The target was the sulfurtransferase TusE.

Target sequence: MEFNGTEISTDAQGYLTHLQDWSEALAGEIARREGITLSEAHWQVIHFVRAFYLQYNTSPAVRMLVKAMAQAYGEEKGNSRYLFRLFPEGPAKQATKIAGLPKPVKCL

Starting nanobody, numbered sequentially along the chain: EVQLVESGGGLVQPGRSLTLSCAASGFTVSDWAMGWYRQAPGKQRELVAAIFGRYTHYADSVKGRFTISRDNAKNSIYLQMNSLRPEDTALYYCAAIDVRILRKYWGQGTQVTVSS

Predicted structure:
């Protein structure tokens, strides 16, 4: 994808192929292409997914994301309805893409 | 400059307790993901406990015995280690993650030795 006159390497589904290309400005553009305007609530989830990835070398599945958000920020933010409001096409999928992280390996 | 300084390690008998401390500077501990790792001689470094916001996680081998905590006023995290076993013997490292640039920082480590 092109961003600020620079070609950013992505896979066919639009996931970054190089983690070091990510910036918060690039995340805003990825989100815009997903039909999302990033709010503080979105950033809370995005930062959480990035930390999760570095600690466990994988992105969280929806159930794990819901559980972790509930533990960290309470059940009003740790539920599927809240997360799908933020990420309508799928919280785990969209948050991982916007966070600039690789698509999860499904066989693991 | 990001710095992490661990303390509180030592030699203890099996079944006893220790509290490790990690003092952080150059960032605010509540804004970053942090954790404790350990490395026994000849082994790979492994995650022991992690904290981000109010989210905590523990390795299966330490669940129910170890507790990670954070004190924002002292800009520090802690690891309470109860019911220590010889297999807990390792060099324990504090780690911090800057989620904006996906960079991990390490302390110098503090030795914990559990022996009769």
């Amino acid at each position: 994808m092109e961003f600020n006159g620079t070609e950013i390497s992505t896979d066919a589904q639009g996931y970054l192929t190089h983690l070091q290309d990510w910036s918060e400005a690039l995340a805003g553009e990825i989100a815009r292409r997903e039909g999302i305007t990033l709010s503080e609530a979105h950033w809370q989830v995005i930062h959480f997914v990035r930390a999760f990835y570095l600690q466990y070398n994988t992105s969280p599945a929806v159930r794990m994301l819901v559980k972790a958000m509930a533990q960290a920020y309470g059940e009003e933010k740790g539920n599927s309805r809240y997360l799908f409001r933020l990420f309508p096409e799928g919280p785990a999928k969209q948050a991982t893409k916007i966070a600039g992280l690789p698509k999860p390996v499904k066989c693991l | 400059e990001v710095q992490l300084v661990e303390s509180g390690g030592g030699l203890v008998q099996p079944g006893r307790s220790l509290t490790l401390s990690c003092a952080a500077s150059g960032f605010t501990v509540s804004d970053w993901a942090m954790g404790w790792y350990r490395q026994a001689p000849g082994k790979q470094r492994e995650l022991v406990a992690a904290i981000f916001g109010r989210y905590t996680h523990y390795a299966d081998s330490v669940k129910g015995r170890f507790t990670i905590s954070r004190d924002n006023a002292k800009n520090s995290i802690y690891l309470q280690m109860n019911s220590l076993r010889p297999e807990d013997t390792a060099l324990y490292y504090c780690a911090a993650i800057d989620v904006r640039i996906l960079r991990k920082y390490w302390g110098q480590g503090t030795q914990v030795t559990v022996s009769s």

All structures and outcomes here were computed rather than measured, with each swap judged from a prediction of the interface.

Trial 1 paired F52I in the binder's CDR2 with R100Y in CDR3. Binder Phe52 had rested on target His47, Phe48 and Ala51, and binder Arg100 on target Glu24. When these swaps were introduced, predicted binding loosened, so the starting design remained the reference, the best design so far. No reliable pose emerged, and neither swap could be blamed alone.

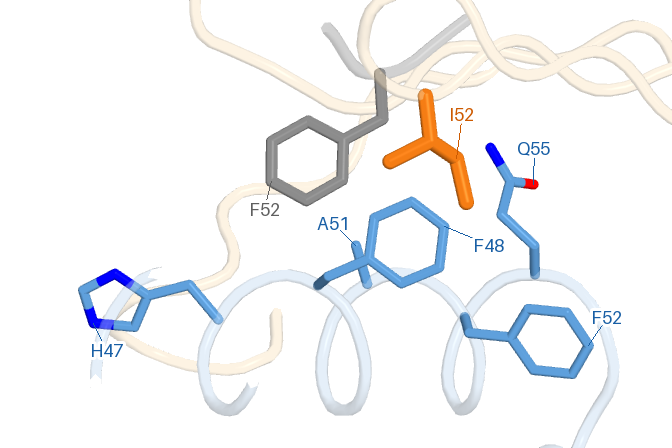
F52I near target His47, Phe48 and Ala51, with the old side chain gray, the new one orange and target residues blue. These views use one predicted model apiece and draw its polar contacts as dashes; only those that persist from model to model count as bonds in the text.

Trial 2 made Y55Q in CDR2, where the tyrosine had lain against target Phe48, Ala68 and Gln71. The variant showed a loss of predicted affinity. Its placement was uncertain, but glutamine probably could not replace an aromatic ring on this largely nonpolar patch.

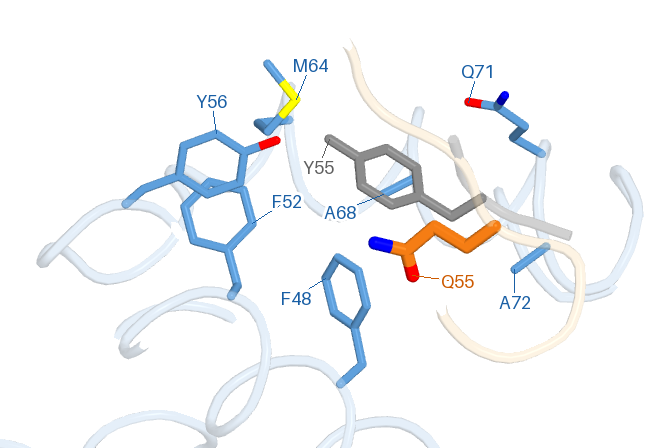
Y55Q near target Phe48, Ala68 and Gln71.

Trial 3 combined H57V and R100M. The CDR2 histidine had touched and hydrogen-bonded to target Tyr56, while the arginine had met target Glu24. Together the swaps made predicted binding weaker. The pose was unresolved, though losing either polar side chain may have mattered.

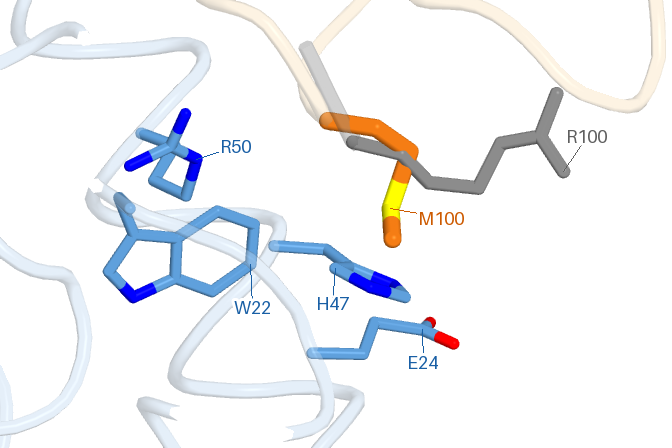
R100M near target Trp22, Glu24, His47 and Arg50.

Trial 4 brought M34I in CDR1 and K104F in CDR3. The methionine had grazed target Gln55, and the lysine had leaned on target Leu54. Relative to the reference, predicted affinity was lowered. There was no dependable structure to explain why.

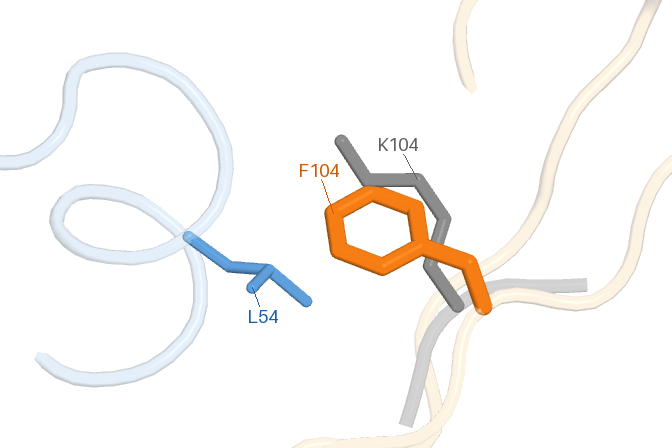
K104F laid onto the earlier design's pose, beside target Leu54.

Trial 5, F52Y, added a hydroxyl to the binder ring facing target His47, Phe48 and Ala51. With this swap, modelled binding tightened, and the variant became the reference. Tyrosine kept the same neighbors, while binder Arg100 lost its packing against target Glu24. These contacts did not explain the gain.

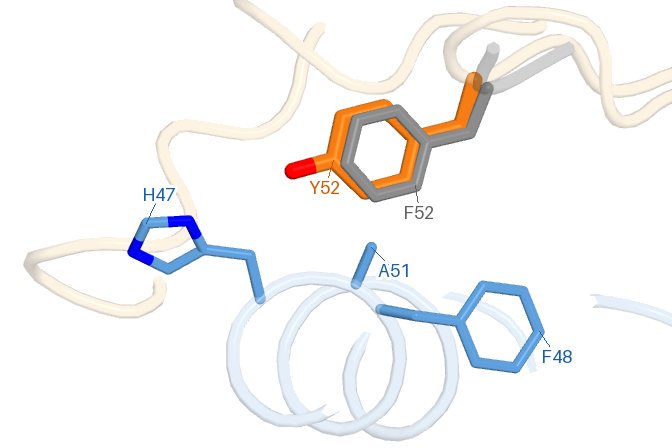
F52Y beside target His47, Phe48 and Ala51.

Trial 6 joined R54T in CDR2 with L102K in CDR3. The arginine had touched target Ala72 and hydrogen-bonded to its backbone; the leucine had sat among target Leu19, Arg50, Leu54 and Leu101. The result was a large loss of predicted affinity. No trustworthy pose was found. A positive charge among leucines and beside an arginine was a plausible cause, though R54T may have contributed.

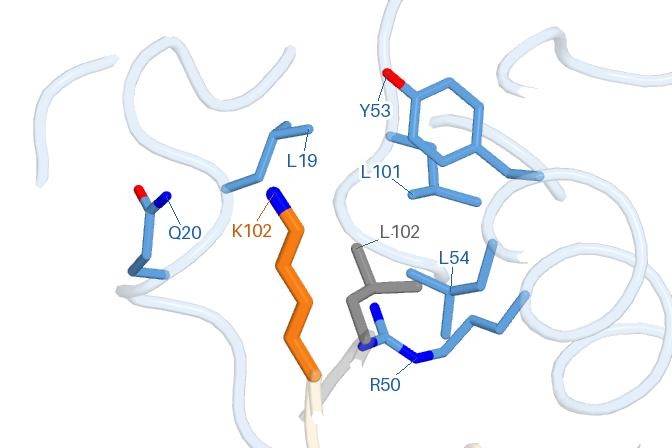
L102K near target Leu19, Arg50, Leu54 and Leu101.

Trial 7 altered CDR3 with I97V and I101T. Binder Ile97 had pressed against target Leu54 and Gln55, whereas binder Ile101 had only brushed target Arg50. The pair made computed binding far weaker. The binder could not be placed reliably; reduced nonpolar packing was one possible reason.

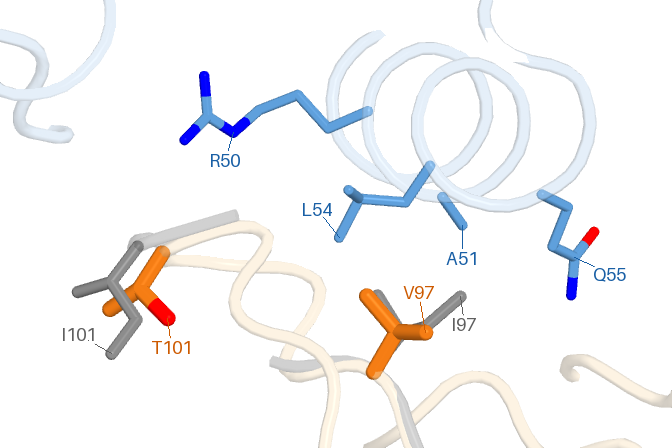
I97V and I101T laid onto the earlier design's pose, near target Arg50, Leu54 and Gln55.

Trial 8 tested H57N, replacing the histidine that both packed against and hydrogen-bonded to target Tyr56. Predicted affinity rose above that of the reference, and the swap was kept. Asparagine retained the hydrogen bond without the packing, suggesting that a smaller polar group suited this spot.

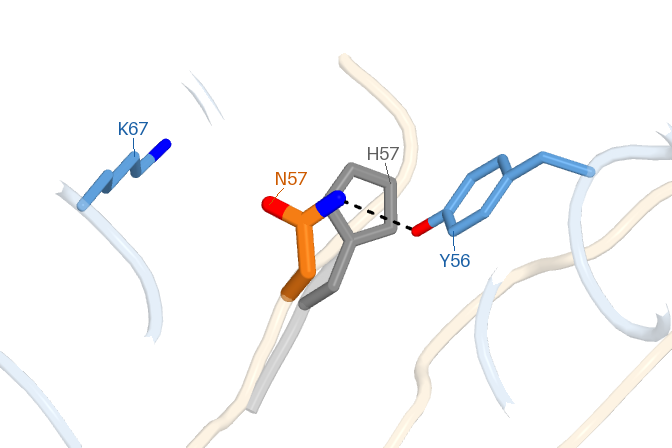
H57N near target Tyr56 and Lys67.

Trial 9 paired T56N in CDR2 with R103Y in CDR3, where the old residues had only skimmed target Gln71 and Leu54, respectively. With both introduced, predicted binding loosened. Binder Asn56 made backbone and side-chain hydrogen bonds to target Gln71, and the new tyrosine stayed peripheral. Binder Arg100, however, lost a salt bridge to target Glu24, which may have outweighed the new bonds.

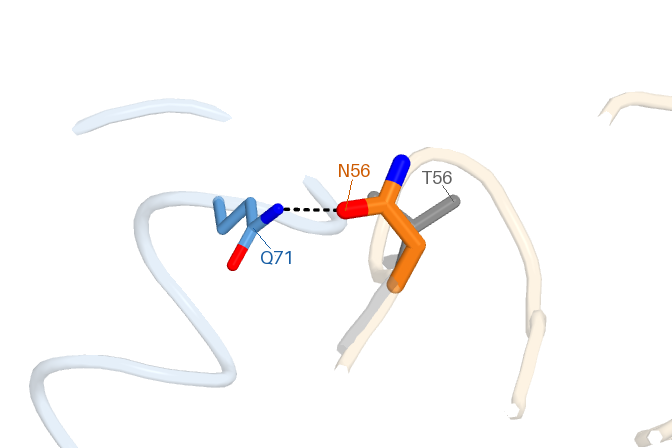
T56N beside target Gln71.

Trial 10, A33Y, enlarged a CDR1 residue that had lightly touched target Ala51 and Gln55. This variant gave a large loss in predicted affinity. The tyrosine packed against both and hydrogen-bonded to the glutamine, but binder Leu47 came off target Tyr56, binder Tyr52 came off target Ala51, and binder Lys104 lost its bond to the backbone of target Leu54. The bulky ring probably wedged the surfaces apart.

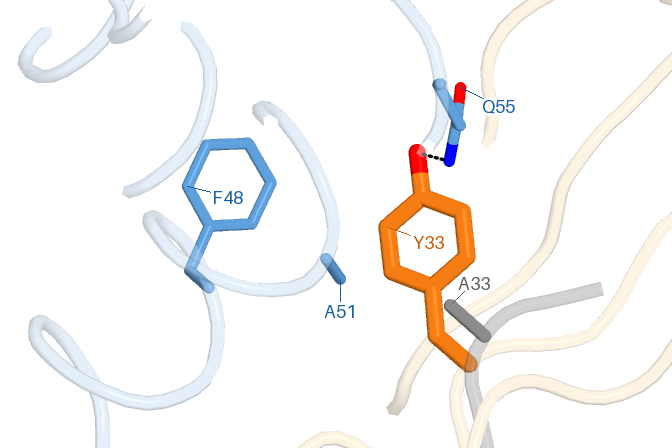
A33Y near target Phe48, Ala51 and Gln55.

Trial 11 combined Y55F and L102A. The tyrosine had contacted target Phe48, Ala68 and Gln71, and the leucine target Arg50, Leu54 and Leu101. The swaps made predicted binding stronger, and both were carried forward. Binder Phe55 additionally reached target Met64, binder Ala102 met target Leu19 and Leu54, and binder Met34 gained a backbone hydrogen bond to target Gln55, although CDR3 lost some packing. Removing the hydroxyl may have suited the nonpolar patch, but neither swap was isolated.

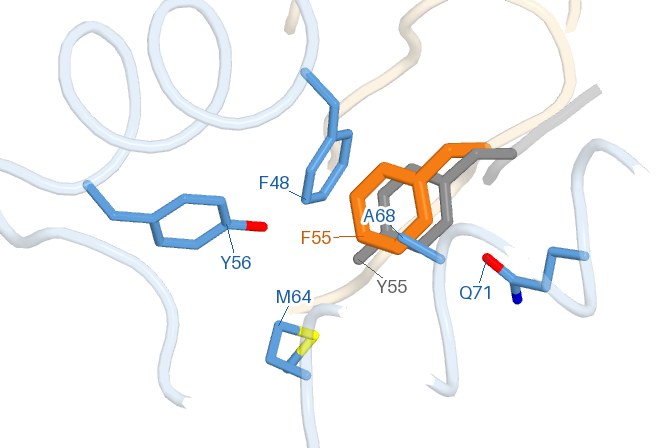
Y55F near target Phe48, Met64, Ala68 and Gln71.

Trial 12 restored the original CDR2 rings through Y52F and F55Y. Binder Tyr52 had faced target His47, Phe48 and Ala51, and binder Phe55 target Phe48, Met64, Ala68 and Gln71. Against the reference, predicted affinity fell. Position 52 kept its partners, but position 55 lost target Met64 and Gln71, and binder Val99 stopped packing against target Arg50. It seemed to matter which ring bore the hydroxyl.

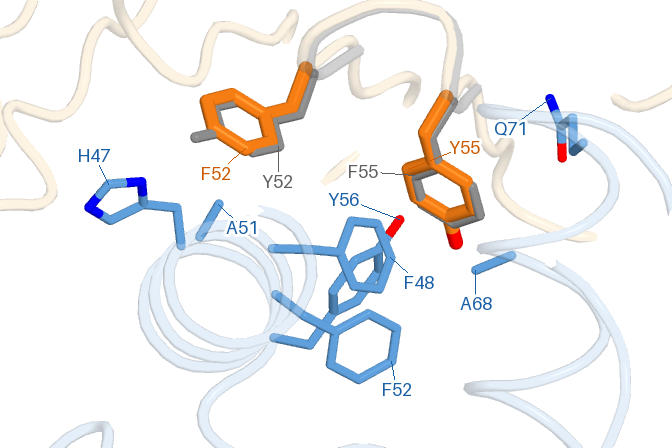
F55Y and Y52F near target His47, Phe48, Ala51 and Ala68.

Trial 13 coupled G53V in CDR2 with I101T. The glycine had made no lasting contact, and the isoleucine had grazed target Gln20 and Arg50. Once these were introduced, modelled binding tightened, giving a new reference. Binder Val53 settled on target Ala72 and Tyr73, while the threonine stayed marginal. Binder Phe55 gained target Phe52 and Tyr56, although binder Asn57 lost its hydrogen bond. The added nonpolar packing probably helped, but the credit belonged to the pair.

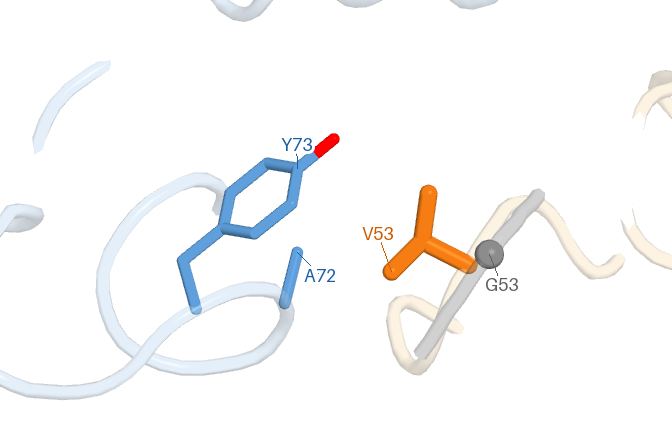
G53V beside target Ala72 and Tyr73.

Trial 14 made K104R, at a lysine by then only just touching target Leu54. The variant was near parity in predicted affinity and was not kept. Arginine hydrogen-bonded to that leucine's backbone, and binder Ile51 gained a backbone bond to target Gln55. Such bonds may merely have replaced bonds to water.

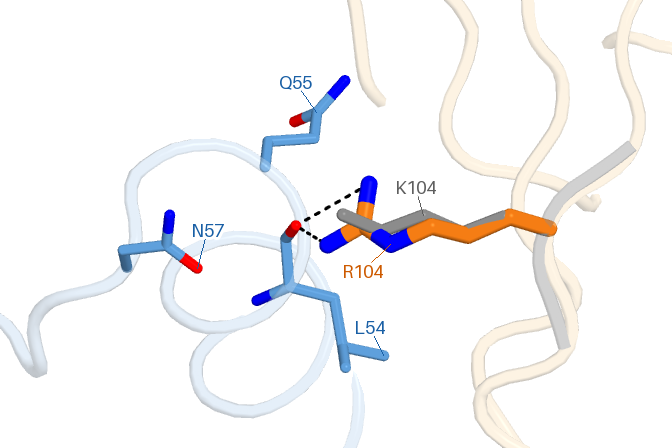
K104R near target Leu54, Gln55 and Asn57.

Trial 15 introduced Y52W and, in CDR3, V99W. The tyrosine had covered target His47, Phe48 and Ala51; the valine had contacted target His47, Arg50 and Ala51, with a backbone hydrogen bond to the arginine. The swaps made predicted binding weaker. Both tryptophans hydrogen-bonded to target His47 and reached new neighbors, but both left target Ala51. Binder Ala33 and Ala50 also lost their packing, so the larger rings may have shifted the fit.

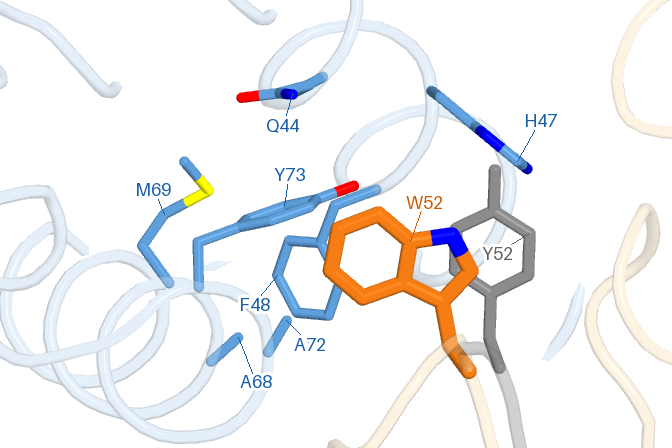
Y52W near target Gln44, His47, Phe48, Ala72 and Tyr73.

Trial 16, R103E, reversed the charge of a CDR3 residue with no persistent target contact. Predicted affinity was neither clearly raised nor lowered, and the reference stood. Glutamate also stayed clear of the target, which probably explained the indifference.

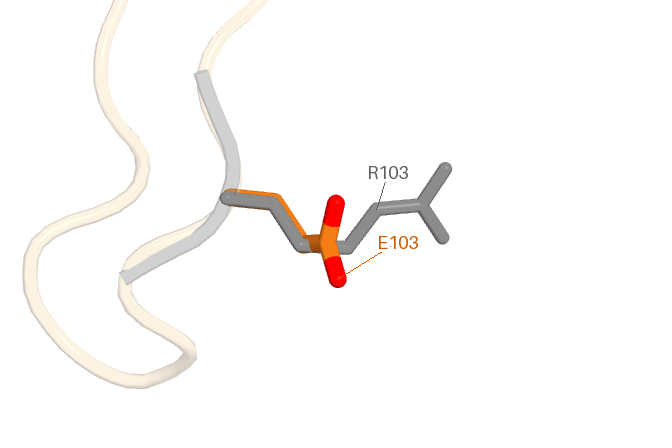
R103E, with no target residue close enough to draw.

Trial 17 paired Y52I with F55Y. Binder Tyr52 had lain on target His47, Phe48 and Ala51, and binder Phe55 on target Phe48, Phe52, Tyr56, Ala68 and Gln71. With both swaps in, predicted binding held about steady, and neither was kept. Isoleucine traded target His47 for target Phe52, while the new tyrosine retained its predecessor's partners. In this setting, binder position 52 apparently did not require a ring.

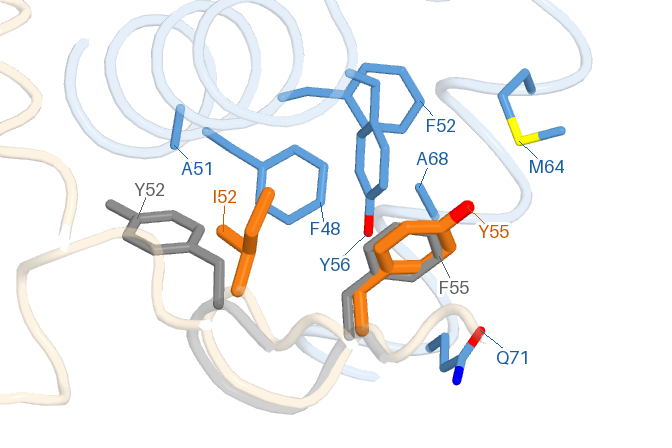
F55Y and Y52I near target Phe48, Ala51, Phe52 and Tyr56.

Trial 18 made R54N, where the arginine had touched target Ala72 and bonded to its backbone. The variant gave roughly equal predicted affinity, leaving the reference unchanged. Asparagine kept the packing without the hydrogen bond, suggesting that the bond contributed little.

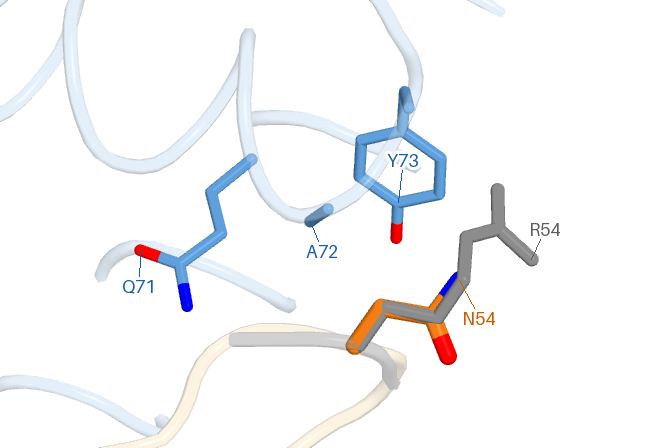
R54N near target Gln71, Ala72 and Tyr73.

The best design came from trial 13. It carried F52Y, G53V, Y55F, H57N, I101T and L102A, and its predicted binding was far better than the start's, with a confidently modelled interface.

Final sequence: EVQLVESGGGLVQPGRSLTLSCAASGFTVSDWAMGWYRQAPGKQRELVAAIYVRFTNYADSVKGRFTISRDNAKNSIYLQMNSLRPEDTALYYCAAIDVRTARKYWGQGTQVTVSS

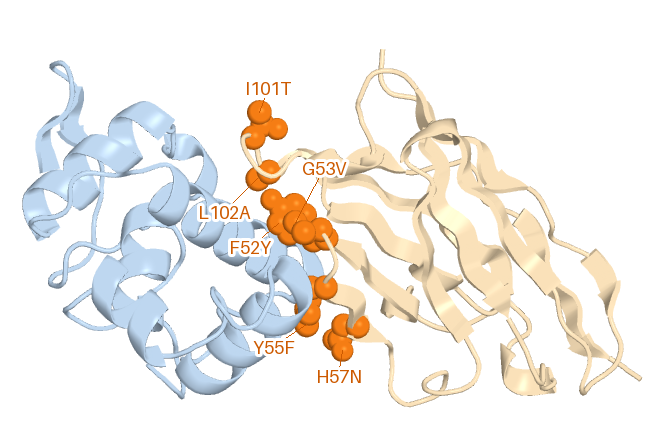
The final complex, with the target pale blue, the binder pale orange and side chains that differ from the start as orange spheres.

The predictions favored a binder that laid a largely nonpolar CDR2 across the target's helices. Binder Tyr52 covered target His47, Phe48 and Ala51, binder Val53 met target Ala72 and Tyr73, and an aromatic ring at binder position 55 sat among target Phe48, Phe52, Tyr56 and Ala68. Tyrosine at 52 with phenylalanine at 55 served well, as did isoleucine with tyrosine in the final setting. Small, polar asparagine was preferred at binder position 57, beside target Tyr56.

In CDR3, the favored design retained the branched, nonpolar Ile97 and Val99 against the target helix spanning His47 to Gln55, and Arg100 in a salt bridge with target Glu24, though none was varied alone. Alanine sufficed at binder position 102, and R54N, R103E and K104R were tolerated.

The predictions argued against a bulky ring at binder position 33 and glutamine at 55 and, less certainly because the swaps came in pairs, against lysine at 102 and tryptophans at 52 and 99. Extra hydrogen bonds were no guarantee of improvement, especially when existing packing was lost to make them.